A binder for this site on PqqD, the bacterial coenzyme PQQ synthesis protein D, faced a mixed chemical problem. Greasy and aromatic side chains from helices and strands lay among charged and polar groups, so covering the former meant also accommodating the latter. No design was tested at the bench; all structures and effects on binding were predicted by a model.

The target sequence was: MRRKINKNDNLLELIPLKNEKFDWKINEEGLVQVIILRNSMLDRIVRVFFNTPKFMKIDLDKYGSFIWNCIDGTKNIEEIGQKFKEKFGEEVEPLYERLVTYINILRNNKFIKLVKESDIND

The starting nanobody was: QVQLVESGGGSVQAGGSLRLSCAASGSISSLKYMGWFRQAPGKEREGVAALFTGGFLTYYANSVKGRFTVSLDNAKNTVYLQMNSLKPEDTALYYCAATDKNASLPLSPDDFDYWGQGTQVTVSA

Predicted complex (target, then binder):
Amino acid sequence: MRRKINKNDNLLELIPLKNEKFDWKINEEGLVQVIILRNSMLDRIVRVFFNTPKFMKIDLDKYGSFIWNCIDGTKNIEEIGQKFKEKFGEEVEPLYERLVTYINILRNNKFIKLVKESDIND
Amino acid sequence: QVQLVESGGGSVQAGGSLRLSCAASGSISSLKYMGWFRQAPGKEREGVAALFTGGFLTYYANSVKGRFTVSLDNAKNTVYLQMNSLKPEDTALYYCAATDKNASLPLSPDDFDYWGQGTQVTVSA
Repeated sequence: MRRKINKNDNLLELIPLKNEKFDWKINEEGLVQVIILRNSMLDRIVRVFFNTPKFMKIDLDKYGSFIWNCIDGTKNIEEIGQKFKEKFGEEVEPLYERLVTYINILRNNKFIKLVKESDIND
Repeated sequence: QVQLVESGGGSVQAGGSLRLSCAASGSISSLKYMGWFRQAPGKEREGVAALFTGGFLTYYANSVKGRFTVSLDNAKNTVYLQMNSLKPEDTALYYCAATDKNASLPLSPDDFDYWGQGTQVTVSA
């Protein structure tokens, strides 16, 4: 049973994990593109009859790409923020407001999951 | 309340460029996404490009990717759409839109609460 994140959890202590259902690639400029493969049985049927694209692609900019690359299961959101600040300095302020909102966008679109450190050791 | 005012529309020959602007005013601090939709005659309104106002993530419709660039000037609270290599099929009424809610990708008009009046873009062959 997946543990639900409740409103009492400190968001900055949670560890983001990439959702393995989504592929991603890095372009020649070092920017991340998240790839959504539509390959369920229904998707295959729709694609055959309607000639729809197999993939949907979402582009991240240099800041989003850096944060995406930090999401490796070893860092909580606060630690990711520290590395983000070390890399980019003042240009990323207000740092944690922007970071938390971006992380929530990624979670709400299912590109990542948020887990407690204790859940990773299971 | 949020008010959105578009400008920069007009007529151009195929291969040309236009830059649309959308100035946001009012209760804008809570806005999460800003972007552009368009509606050609006889067609449904479709998402063109959008950005998260905090940066990091942009979306482009496949038909405009590589040709259009969305950007935000935070100091002026103005979102821009730079449209290059314009084609006759880009002819449409272009709307600026914004929302203070999380939007699902790809963009749906139903996710956006605030709309401008629209600015016409006409691309002749």

Residues are numbered sequentially along each chain, without an antibody numbering scheme. The nanobody began by meeting the target mainly through its CDR2 loop, with help from CDR1, CDR3 and the framework. Each round changed the best design so far, called the current lead.

With Tyr33Gly and Leu57Lys in place in round 1, predicted binding fell. The binder's Tyr33, in CDR1, had rested on target Ile105, and its Leu57, in CDR2, on target Ile58 and Leu60. The variant had no reliable pose. Removing a ring and putting a charge against hydrocarbon could each have been responsible.

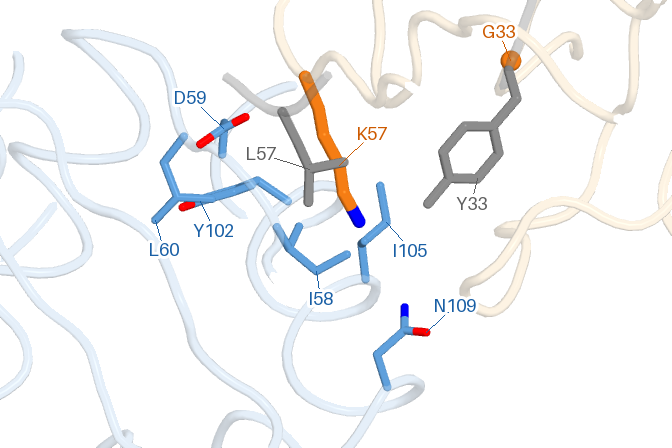
Leu57Lys and Tyr33Gly are overlaid on the earlier pose near target Ile58, Leu60 and Ile105, with old side chains gray, new ones orange and target residues blue. Only one of the repeated predictions is pictured each time, with dashes for its possible hydrogen bonds; the discussion ignores those that don't recur across predictions.

Round 2 made Leu57Phe and Ala103Gln, and of the current lead and this variant, the better predicted binder was the variant. The binder's Phe57 kept the contacts with target Ile58 and Leu60 and also reached Tyr102 and Ile105, while Gln103, in CDR3, only grazed target Asn108. Some packing by binder Tyr33, Phe52 and Pro106 was lost. A ring bridging strand and helix plausibly helped, though neither change was tested alone. Both were carried forward.

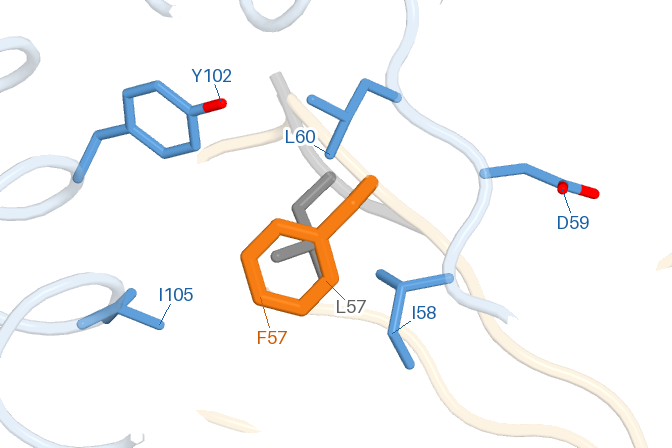
Leu57Phe is shown with target Ile58, Leu60, Tyr102 and Ile105.

As for Gly54Phe and Phe57Val in round 3, the binder was predicted to bind far worse. The backbone of its Gly54, in CDR2, had hydrogen-bonded to target Arg98, and now no dependable pose emerged. Valine was probably too short to span the patch under Phe57, and the new ring may have constrained the loop.

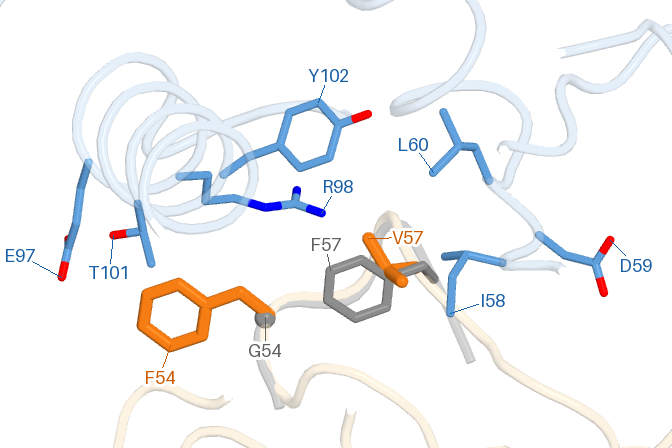
Phe57Val and Gly54Phe are shown with target Ile58, Leu60, Arg98 and Tyr102.

Round 4 compared Leu105Ile with the current lead, and the computed outcome was strongly positive for binding. The binder's Leu105, in CDR3, had leaned on target Ile58. Isoleucine instead packed against target Ile105, Asn109 and Phe111, keeping the backbone hydrogen bond to Asn109. Since the two side chains are isomers, the gain presumably came from shape, with the branch now nearer the backbone. The change was kept.

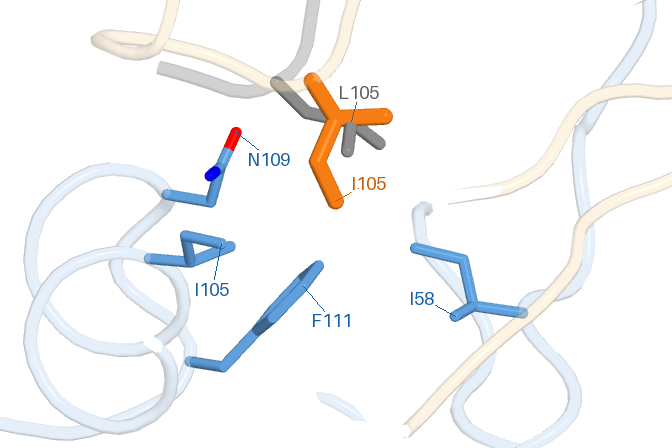
Leu105Ile is shown with target Ile58, Ile105, Asn109 and Phe111.

With Phe56Ala in round 5, predicted binding dropped sharply. The binder's Phe56, in CDR2, had nestled among target Tyr63, Gly64, Ile67, Phe84, Arg98 and Tyr102, its backbone hydrogen-bonding to Asp61. A methyl group could hardly fill that pocket, and the loss of any credible pose suggested that the ring was an anchor.

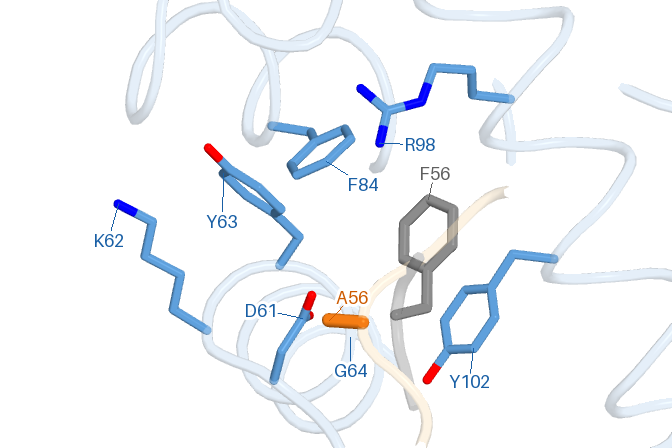
Phe56Ala is overlaid on the earlier pose near target Tyr63, Phe84, Arg98 and Tyr102.

Round 6 introduced Phe57Met and Gln103Ser, and the better predicted binder, by a wide margin, was the current lead. The binder's Met57 still touched target Ile58, Tyr102 and Ile105 but missed Leu60. Its Ser103 merely brushed target Asn108 and Asn109, whereas Gln103 in the current lead made a backbone hydrogen bond to Asn108. Either loss could have mattered.

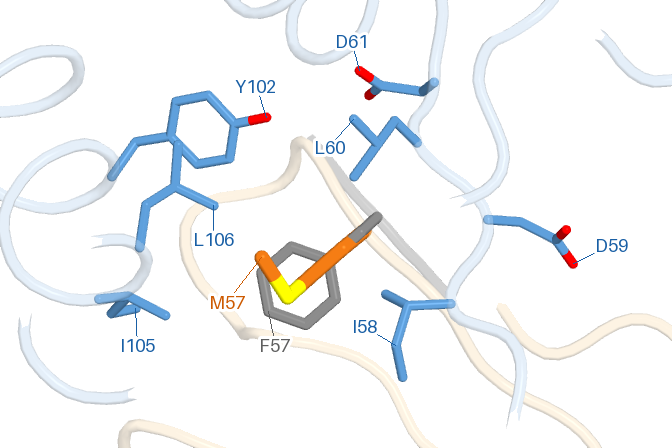
Phe57Met is shown with target Ile58, Leu60, Tyr102 and Ile105.

As for Tyr33Ser and Ile105Trp in round 7, the expected binding was much weaker, and the variant could not be placed with confidence. The binder's Tyr33 had only skimmed target Ile105, though it might have supported neighboring loops. Tryptophan may also have been too bulky for the niche beside target Asn109 and Phe111.

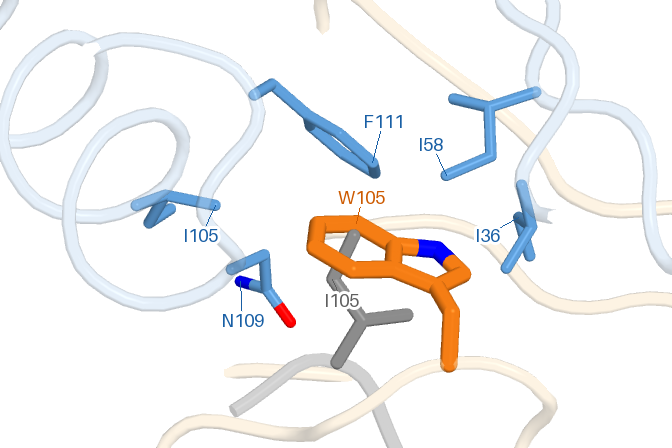
Ile105Trp is overlaid on the earlier pose near target Ile105, Asn109 and Phe111.

Round 8 set Gly54Phe and Leu107Pro against the current lead, with a computed outcome that was strongly negative. The binder's Phe54 kept its backbone bond to target Arg98 and added packing on Glu97, Arg98 and Thr101. In CDR3, however, Pro107 gave up leucine's hold on target Ile36. Binder Tyr33 and Pro106 gained contacts while Tyr59, Gln103 and Ile105 lost some, so proline may have reshaped CDR3.

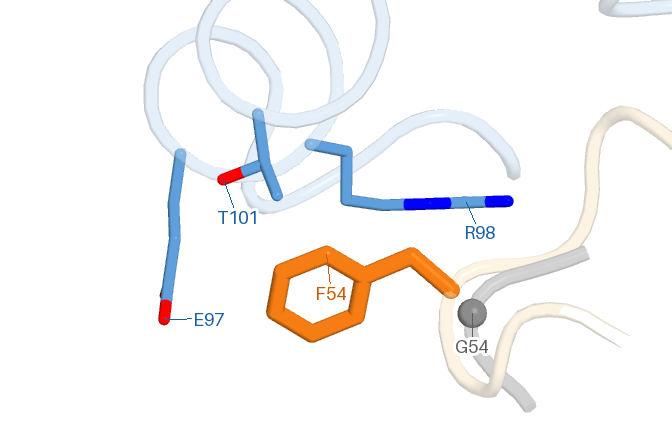
Gly54Phe is shown with target Glu97, Arg98 and Thr101.

With Phe57Asn and Leu107Val in round 9, modelled binding fell steeply, leaving no trustworthy pose. Asparagine offered a small polar amide to the largely greasy target patch around Ile58 and Leu60, and valine shortened the side chain that had reached target Ile36. Both plausibly weakened hydrophobic packing.

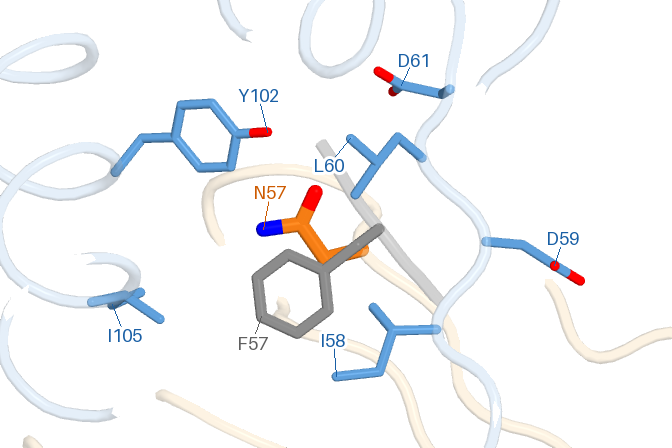
Phe57Asn is overlaid on the earlier pose near target Ile58, Leu60, Tyr102 and Ile105.

Round 10 paired Phe56Met with Phe57Leu, and the current lead was by far the better predicted binder. The binder's Met56 retained all of phenylalanine's partners, but Leu57 held only target Ile58, letting go of Leu60, Tyr102 and Ile105. That pointed toward position 57, although a flexible methionine might also have filled its pocket less snugly than a ring.

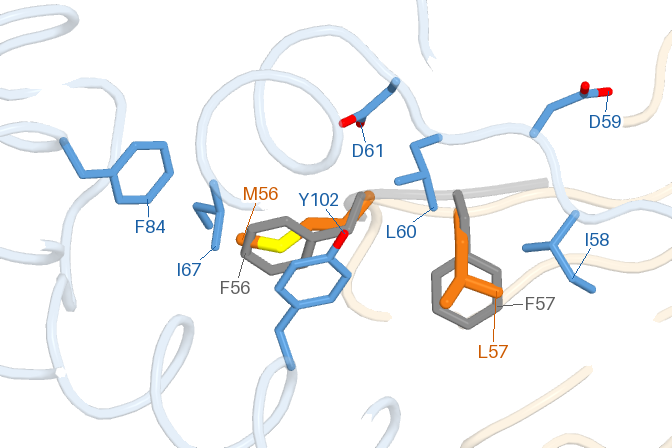
Phe56Met and Phe57Leu are shown with target Ile58, Leu60, Ile67, Phe84 and Tyr102.

As for Phe56Thr in round 11, the binder ended up far worse in the prediction, with no convincing pose. Threonine was probably too short to reach target Ile67 and Phe84, and its hydroxyl was a poor substitute for an aromatic face.

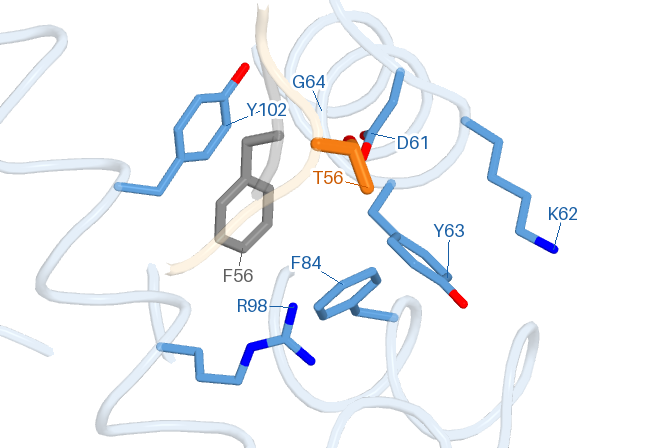
Phe56Thr is overlaid on the earlier pose near target Tyr63, Phe84 and Tyr102.

Round 12 weighed Phe56Ile against the current lead, and the computed effect on binding was heavily negative. The binder's Ile56 kept the backbone-to-backbone bond with target Asp61 but lost the other bond to it, and packed only on Tyr102. Being hydrophobic was apparently not enough; this pocket seemed to require reach as well.

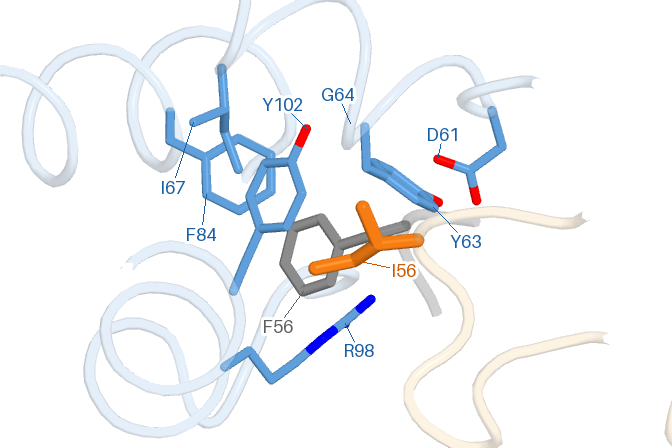
Phe56Ile is shown with target Asp61, Tyr63, Ile67, Phe84 and Tyr102.

With Tyr33Arg and Ile105Leu in round 13, predicted binding declined greatly and the pose became uncertain. Restoring leucine undid the favorable change of round 4, but earlier designs had docked with leucine there. That cast suspicion on the binder's Arg33 too, which put a charge near the target's nonpolar Ile105.

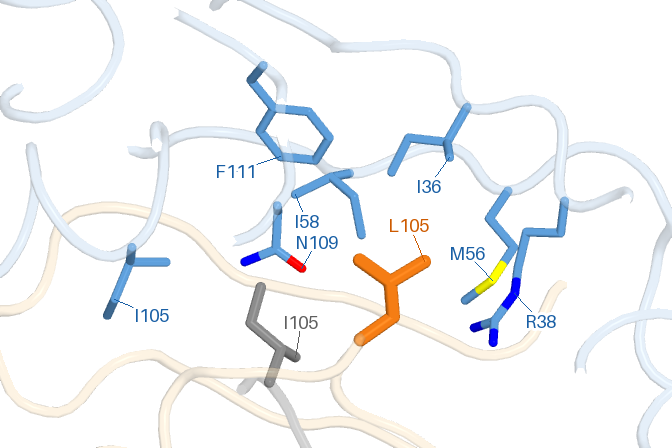
Ile105Leu is shown with target Ile58, Ile105, Asn109 and Phe111.

Round 14 brought Gly54Met and Gly55Leu, and the prediction strongly favored the current lead. The binder's Met54 kept the backbone bond to target Arg98 and packed on Glu97, Arg98 and Thr101. Its Leu55 lightly touched target Asp61, as glycine had, along with Tyr63 and Arg98. These contacts did not explain the decline. Perhaps the CDR2 turn needed backbone angles that glycine adopts most easily.

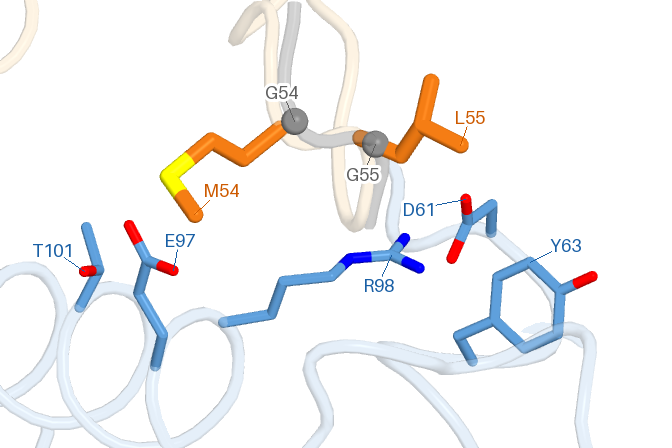
Gly54Met and Gly55Leu are shown with target Asp61, Tyr63, Glu97, Arg98 and Thr101.

As for Thr58Asn and Ile105Tyr in round 15, the variant was predicted to bind about as well as before, in a shifted pose. The binder's Asn58 preserved the backbone pairing with target Asp59, while Tyr105 left isoleucine's niche for target Met56 and Ile58. Binder Phe57 gained target Leu106 and binder Ser104 bonded to Asn109, but the bonds to target Arg98 and Asn108 and the packing on Phe84 disappeared. Gains and losses seemed to cancel, and the current lead stayed.

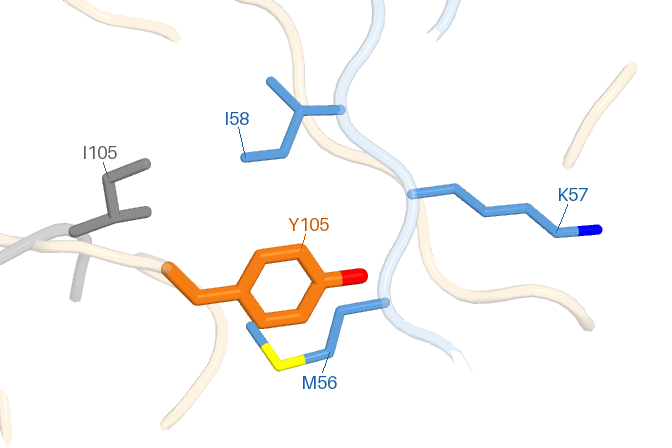
Ile105Tyr is shown with target Met56, Lys57 and Ile58, the old binder overlaid on the new pose.

Round 16 compared Phe52Tyr and Phe56Trp with the current lead, and the computed outcome was positive for binding. In CDR2, Tyr52 kept target Ile105 but released Thr101. Trp56 retained both bonds to target Asp61 and every pocket partner except Ile67. The framework's Phe37 gained target Phe55, while binder Gly54, Phe57 and Gln103 lost their links to target Arg98, Tyr102 and Asn108, respectively. The broader indole may have suited the pocket, but the contacts gave no clear explanation, and neither change was isolated. Both were kept.

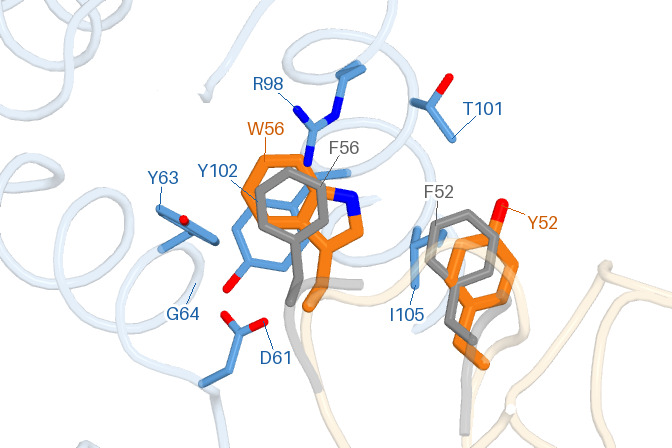
Phe56Trp and Phe52Tyr are shown with target Asp61, Tyr63, Arg98, Tyr102 and Ile105.

That variant was the best overall, combining Phe52Tyr, Phe56Trp, Leu57Phe, Ala103Gln and Leu105Ile. It had a confidently modelled interface and was predicted to bind far better than the starting nanobody.

Its sequence was: QVQLVESGGGSVQAGGSLRLSCAASGSISSLKYMGWFRQAPGKEREGVAALYTGGWFTYYANSVKGRFTVSLDNAKNTVYLQMNSLKPEDTALYYCAATDKNQSIPLSPDDFDYWGQGTQVTVSA

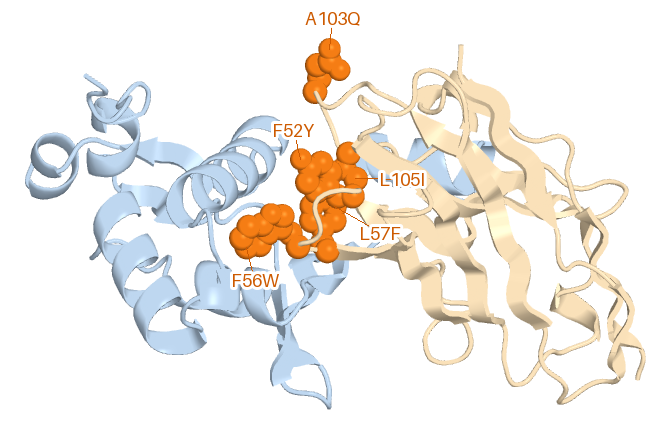
The final complex is shown with the target pale blue, the binder pale orange and the side chains that differ from the start as orange spheres.

The predictions favored a binder with two adjacent aromatic residues in CDR2: tryptophan or phenylalanine at 56, in the pocket lined by target Tyr63, Phe84, Arg98 and Tyr102, and phenylalanine at 57, across target Ile58, Leu60 and Ile105. In CDR3 they favored isoleucine at 105, against target Asn109 and Phe111, and keeping Leu107 on target Ile36. Around this core, the best design paired its backbone with target Asp59 and Asp61, and formed salt bridges from framework Lys65 to target Asp59 and from Glu46 to target Lys54.

The clearest thing to avoid was a short or beta-branched side chain at binder position 56. The predictions also argued against giving up the ring at 57, replacing Tyr33 or Leu107, or enlarging Gly54 and Gly55, though that evidence came from paired changes and was less certain.